# Nanobody substitutions at the helical face of KhpA

The target was the RNA-binding protein KhpA: MNLIQRDLSTVGFVEGSGMKDLIEIIAKALVDHPEEVNIREVEGEKTTVLELRVAKDDLGKVIGKQGKTARAMRTILNANATKLKKRAVLEIIE

The starting design was a nanobody (VHH), numbered sequentially along its chain: EVQLVESGGGVVQPGGSLRLSCVASRIDSGLSFMAWYRQTPGNQRDWLATILNEGLTVYADSVKGRFTVSRDNAKNTVYLQMNSLRPEDTALYYCRDLDDDYWGQGTLVTVSS

Here is the predicted structure of the unmutated complex.
């Protein structure tokens, strides 16, 4: 039965690097200083937190107008995290 | 306002290919994260792939290597090329504008011998 897989997202399964890699690729495509993109993954019991750091002048590029870009990234992230029985939180750090 | 119209669904044999199209109403350029989802009966819509306006693509593991998303900005169209189709790919396929959260009506793909 695939209910656990579909309800809680198991795509990307145990590789925390899967969610981290996903956000890293997207962020590097959006910014002017991809070499300054840094993602720290903090594993909790049922929540994974991804802390995204970018160059100061790139913050607007990952947040986007009215936060739309950040929201899109969070939507993609959560679609992957649900299959792992986890919540995923993206924090954009100044 | 964005309107999304999917097309290209149909019946195909296992191992076959289909190309889906999603035409967006033209408002502006360079704006949207566009995504493809699919839904089987009794299940939530599953994310399959996303394409950024810059052309970067990301895929769910379940379709990586078989499905390719692309876009033609001049036609305001996003495509989903589906190869090596399997019966479990049978679903209603949707495109979605992630920025403004609009969905298309869906196009049905049936993979059956």
């Amino acid at each position: 039965m695939n209910l656990i897989q579909r309800d809680l997202s198991t795509v990307g399964f145990v590789e925390g690097s899967g969610m981290k890699d996903l956000i890293e690729i997207i962020a590097k495509a959006l910014v002017d200083h991809p070499e300054e993109v840094n993602i720290r993954e903090v594993e909790g019991e049922k929540t994974t937190v991804l802390e995204l750091r970018v160059a100061k002048d790139d913050l607007g590029k990952v947040i986007g107008k009215q936060g739309k870009t950040a929201r899109a990234m969070r939507t993609i992230l959560n679609a992957n995290a649900t299959k792992l029985k986890k919540r995923a939180v993206l924090e954009i750090i100044e | 306002e964005v309107q999304l119209v999917e097309s290209g669904g149909g019946v195909v044999q296992p191992g076959g290919s289909l190309r889906l199209s999603c035409v967006a109403s033209r408002i502006d350029s360079g704006l949207s994260f566009m995504a493809w989802y699919r839904q089987t009966p009794g299940n939530q819509r599953d994310w399959l792939a996303t394409i950024l306006n810059e052309g970067l693509t990301v895929y769910a593991d379940s379709v990586k290597g078989r499905f390719t998303v692309s876009r033609d900005n001049a036609k305001n169209t996003v495509y989903l090329q589906m190869n090596s189709l399997r019966p479990e790919d049978t679903a209603l396929y949707y495109c979605r504008d992630l920025d403004d959260d609009y969905w298309g009506q869906g196009t049905l793909v049936t993979v059956s011998s």

The site was a mostly helical surface of the target, with L22, I25, I26, A29 and L30 in one stretch and K68 through K83 in another. The structures and the changes in binding all came from computation, and none was measured.

## The helical face and the K68 edge

Benchmarked against the starting design, F33L ranked far lower for predicted binding. Binder F33, in CDR1, had lain against target I26, T69, A72, M73 and I76, and with leucine no reliable pose emerged. Leucine is hydrophobic too, so the patch probably needed the ring's size and shape.

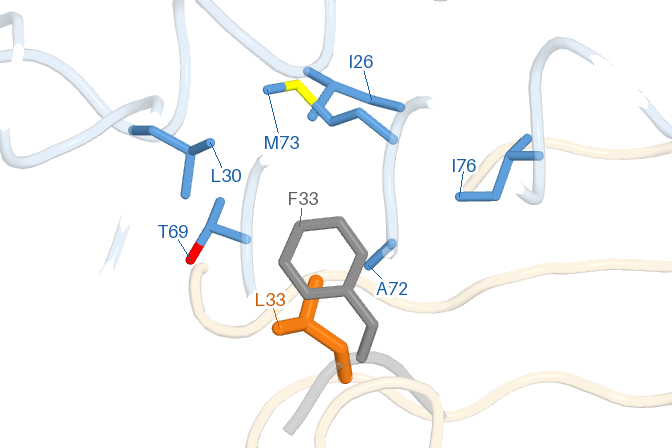
F33L overlaid on the earlier pose near target I26, A72, M73 and I76, with the old side chain gray, the new one orange and target residues blue. Only one of the repeated predictions is pictured each time, with dashes for its possible hydrogen bonds; the discussion ignores those that don't recur across predictions.

For T57S+D99N, the computed result was a gain in binding, and this variant became the working design. Binder position 57 made no consistent contact either way. In CDR3, D99's backbone hydrogen bond to target R71 gave way to N99 grazing K68, T69 and A72. The pose shifted, and these contacts did not explain the gain.

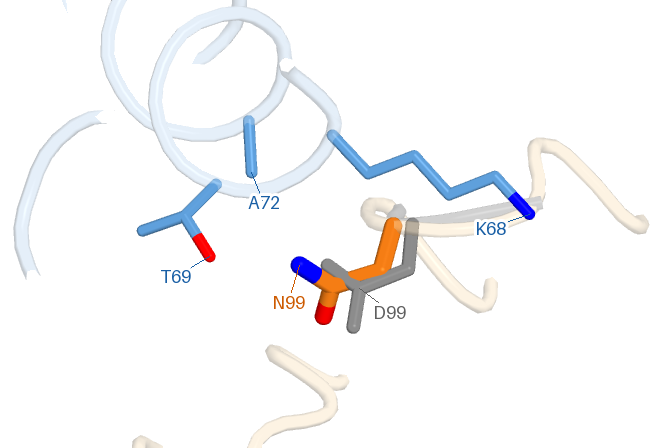
D99N beside target K68, T69 and A72.

V58K+D100Y made the binder far less sticky in the model. Binder V58 had rested on target L22, and D100 had formed a salt bridge with K68. The variant, which could not be placed confidently, put a charge at a hydrophobic contact and removed an ion pair; either could have been costly.

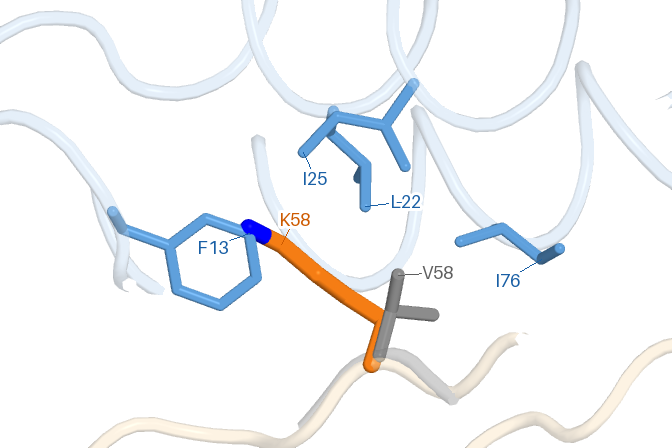
V58K overlaid on the earlier pose near target F13, L22, I25 and I76.

My read of the prediction for T50I+D100E was a loss in affinity. Binder T50 had sat against target I76, and the variant had no dependable pose. Isoleucine may have crowded I76, or glutamate, despite keeping the charge, may have been too long for the K68 salt bridge.

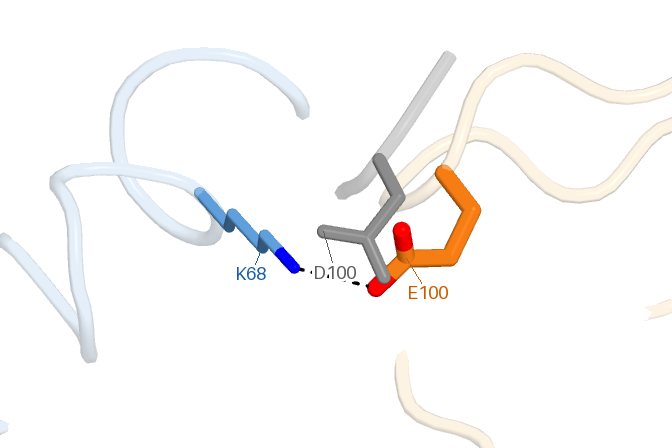
D100E beside target K68.

## CDR2 along L22 to A29

When G55K+V58L was modelled, it appeared to enhance binding, and both substitutions were kept. Where binder V58 had reached only target L22, L58 also met G12, I26 and I76. K55 brushed L8, S9, T10 and A29, where glycine had made no lasting contact. The pose moved, and binder N53 gained a hydrogen bond to the A29 backbone. Fuller hydrophobic packing was a plausible cause, though neither substitution was tested alone.

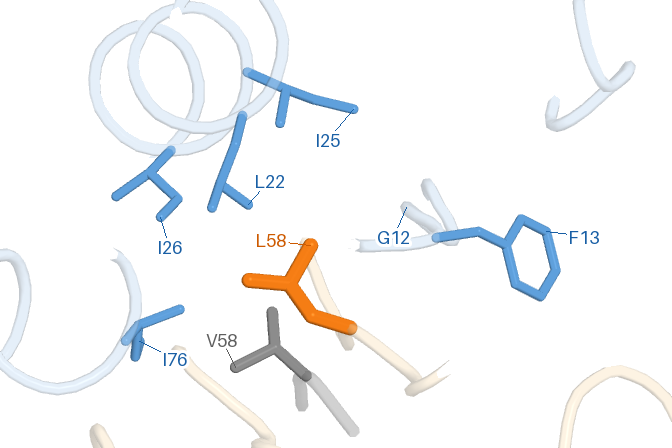
V58L among target G12, L22, I26 and I76.

N53S ranked far below the working design for predicted binding. Serine, probably too short, lost the hydrogen bond to target A29. Binder F33 also came away from T69, L56 from A29 and L58 from I26, suggesting that this bond helped seat the neighbouring hydrophobic residues.

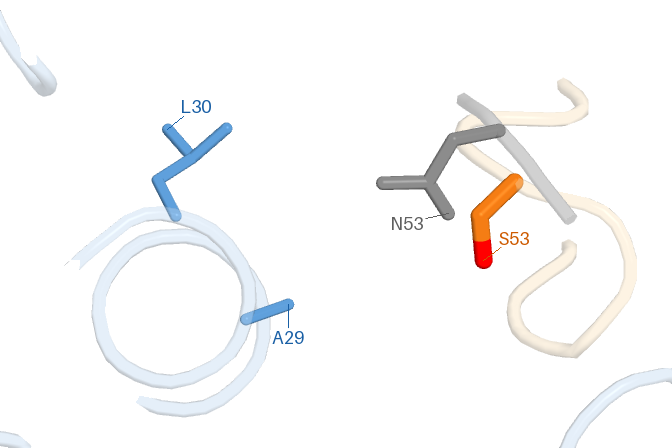
N53S beside target A29 and L30.

## The central patch and its flanks

The calculation for F33G+L98M returned a large loss in binding. Binder F33 had covered target L30, T69, A72, M73 and I76, with L98 alongside on A72, T75 and I76. No convincing pose remained. Removing the ring would have left a cavity, though the more flexible methionine may have contributed.

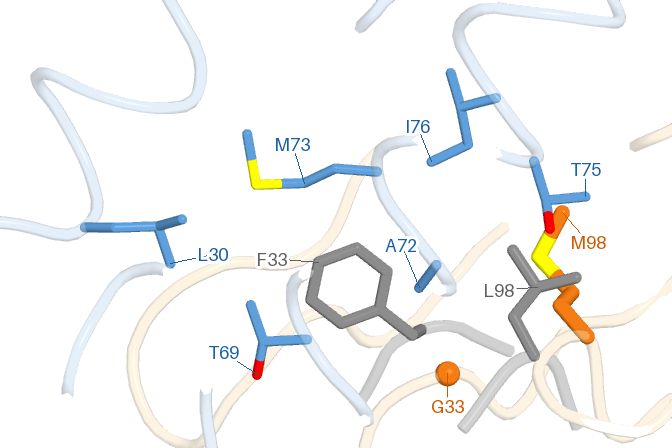
F33G+L98M near target L30, T69, A72, M73, T75 and I76.

S57L+Y59P left the binder less sticky, as predicted. Binder S57 had made backbone hydrogen bonds with target T10 and G12, while Y59 bonded to the G12 backbone and leaned on V11. Afterwards L57 only skimmed L8, and P59, lacking an amide hydrogen to donate, had no stable contact. The bond from binder N53 to A29 also went. New contacts, including a salt bridge from binder D46 to target K83, evidently did not compensate.

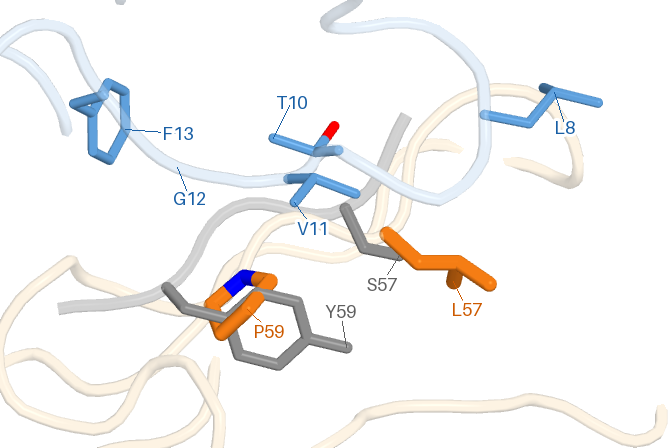
S57L+Y59P beside target L8, T10, V11, G12 and F13.

I read the computed result for F33Y+K55D as a steep drop in affinity. Tyrosine added a hydroxyl to the binder ring that had sat in the largely nonpolar patch, and aspartate reversed a charge that had only grazed the target. With the pose unresolved, I suspected the hydroxyl but could not separate the two.

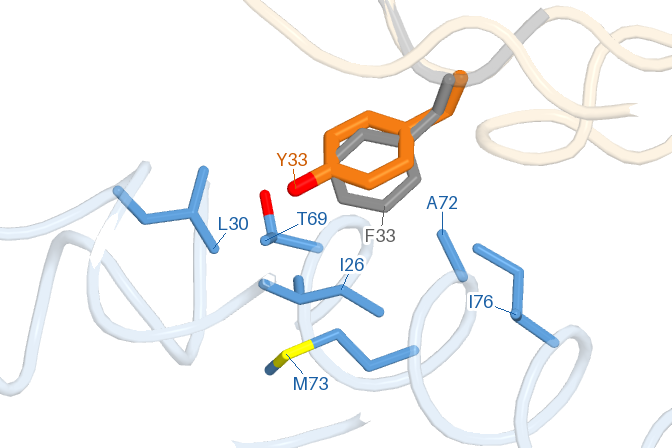
F33Y among target I26, L30, T69, A72, M73 and I76.

In the model, L56R+L98S appeared to impair binding severely. Binder L56 had lain across target I25, I26 and A29, and L98 across A72, T75 and I76. Trading one leucine for a charge and the other for a small polar group presumably weakened both flanks, and no credible pose was found.

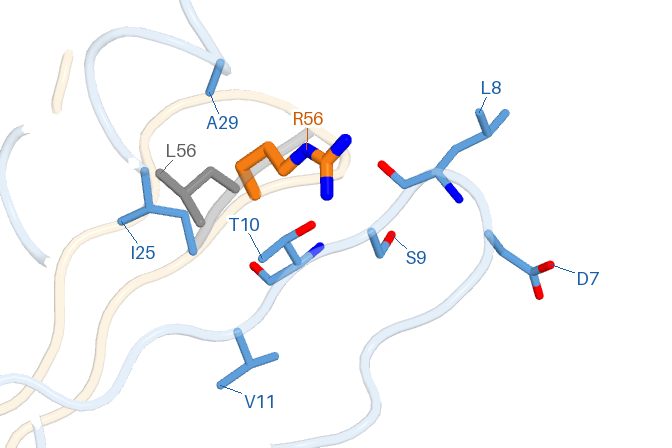
L56R overlaid on the earlier pose near target D7, L8, I25 and A29.

## Around L30 and K68

Set against the working design, L52V ranked higher for predicted binding and was carried forward. Binder L52 had pressed against target I26, whereas valine only lightly touched I26 and L30. Lighter contact did not itself explain the gain, but the smaller side chain may have eased crowding.

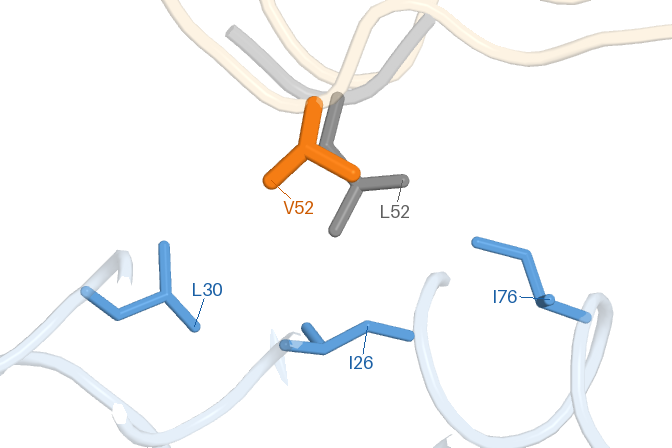
L52V near target I26, L30 and I76.

For F33Y+Y59T, predicted binding fell far short of the working design. Binder Y33 kept target T69, A72 and I76 but lost I26, L30 and M73. Position 59 merely swapped slight contacts with T10 and V11 for one with F13. The pattern suggested that the hydroxyl kept the ring from settling into the hydrophobic patch.

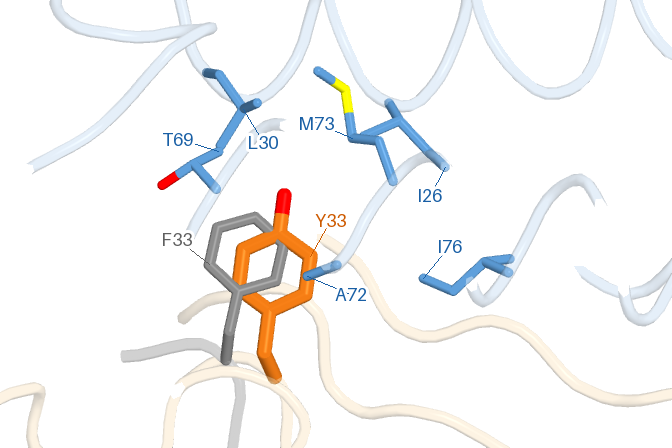
F33Y with target I26, L30, T69, A72, M73 and I76.

K55N+N99V made the binder stickier in the prediction and became the working design. Binder position 55 gave up a faint contact with target A29. N99 had been grazing K68, T69 and R71, whereas V99 packed against K68 and made a backbone hydrogen bond to R71. Valine may have suited the aliphatic stem of that lysine, although the asparagine could have shared the credit.

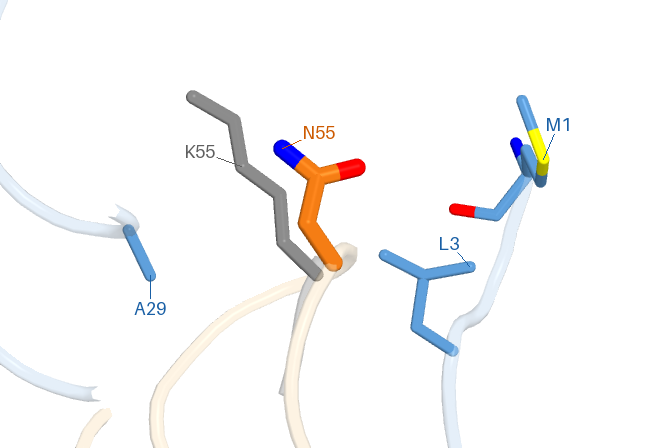
K55N near target M1, L3 and A29.

My reading of the model for V52I+V99N was a loss in affinity. Binder I52 restored close contact with target I26, while N99 kept the backbone bond to R71 but lost the packing on K68, and the pose shifted. Either renewed crowding or the lost packing could have been responsible.

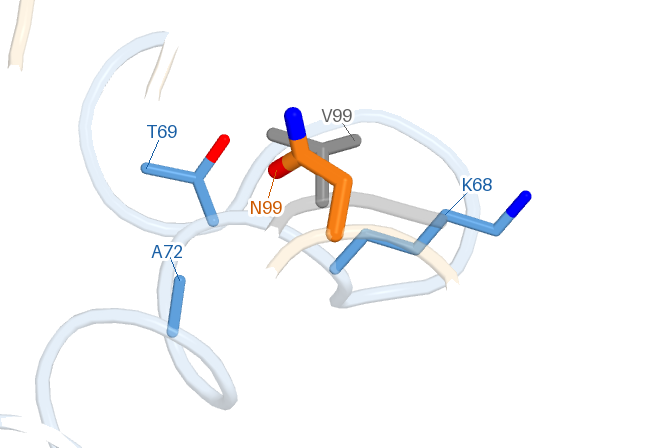
V99N beside target K68, T69 and A72.

## Around I76

Modelling E54A+L98N suggested sharply impaired binding. Binder position 54 had no persistent target contact before or after. L98 had covered target A72 and I76, but asparagine reached only A72, so a polar amide replacing that hydrophobic contact was the likelier cause.

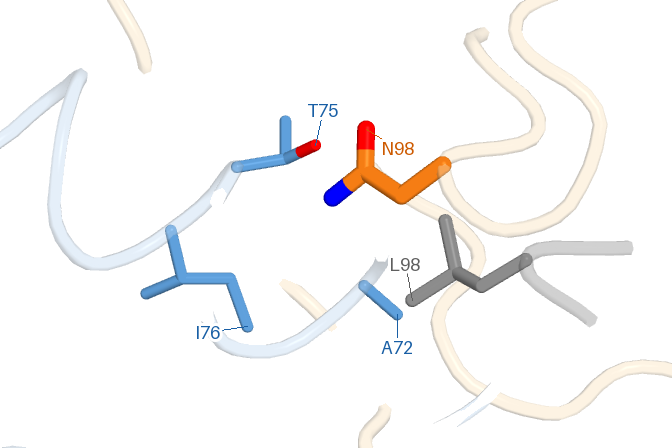
L98N near target A72, T75 and I76.

Compared with the working design, F33R+Y59N ranked far lower for predicted binding and gave no trustworthy pose. Binder Y59 had by then no regular contact to lose. Arginine replaced the ring spanning target I26, L30, T69, A72, M73 and I76, where a charge would probably have been hard to bury.

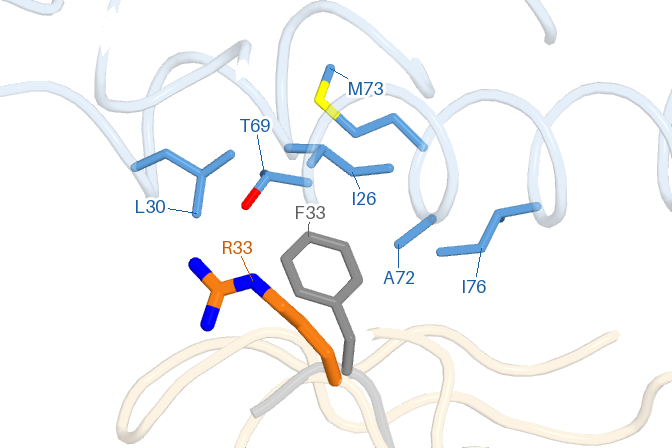
F33R overlaid on the earlier pose near target I26, L30, M73 and I76.

For T50S+R96H, the computed outcome was a loss in binding. Without threonine's methyl group, binder position 50 only brushed target I76, and H96 lost arginine's slight contact with T75. Binder D46 gained a salt bridge to K83 and L98 gained packing on T75, but apparently neither made up the difference.

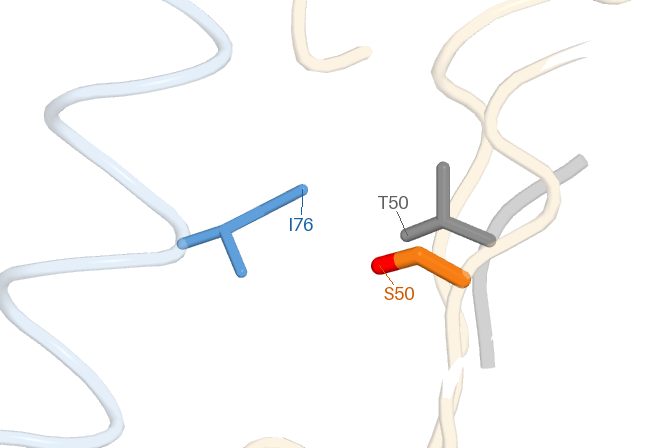
T50S beside target I76.

## The whole interface

The best design carried L52V+G55N+T57S+V58L+D99V relative to the start. It ranked far higher for predicted binding, with a confidently modelled interface: EVQLVESGGGVVQPGGSLRLSCVASRIDSGLSFMAWYRQTPGNQRDWLATIVNENLSLYADSVKGRFTVSRDNAKNTVYLQMNSLRPEDTALYYCRDLVDDYWGQGTLVTVSS

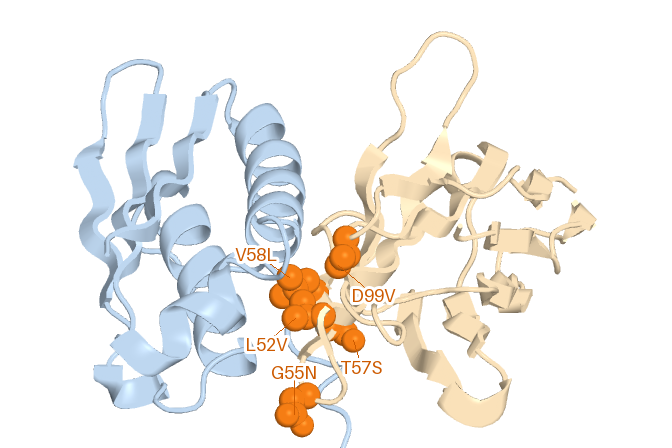
The final complex, with the target pale blue, the binder pale orange and side chains that differ from the start as orange spheres.

The predictions favored a hydrophobic centre built on binder F33, spanning target I26, L30, T69, A72, M73 and I76. Every variant that replaced it fared far worse, though only leucine was tried alone. Around it they favored leucines at binder 56, 58 and 98, covering the target's L22 to A29 stretch, A72 and I76. T50 also rested on I76, framework W47 lay on A79, and a compact valine suited position 52.

At the edges, the model favored binder N53 bonding to the target A29 backbone, V99 lying against K68 with its backbone bonded to R71, and D100 pairing with K68. It argued against shortening N53 and, less directly because the substitutions came in pairs, against polar or charged groups at 33, 56, 58 and 98, proline at 59, and changes to T50 or D100.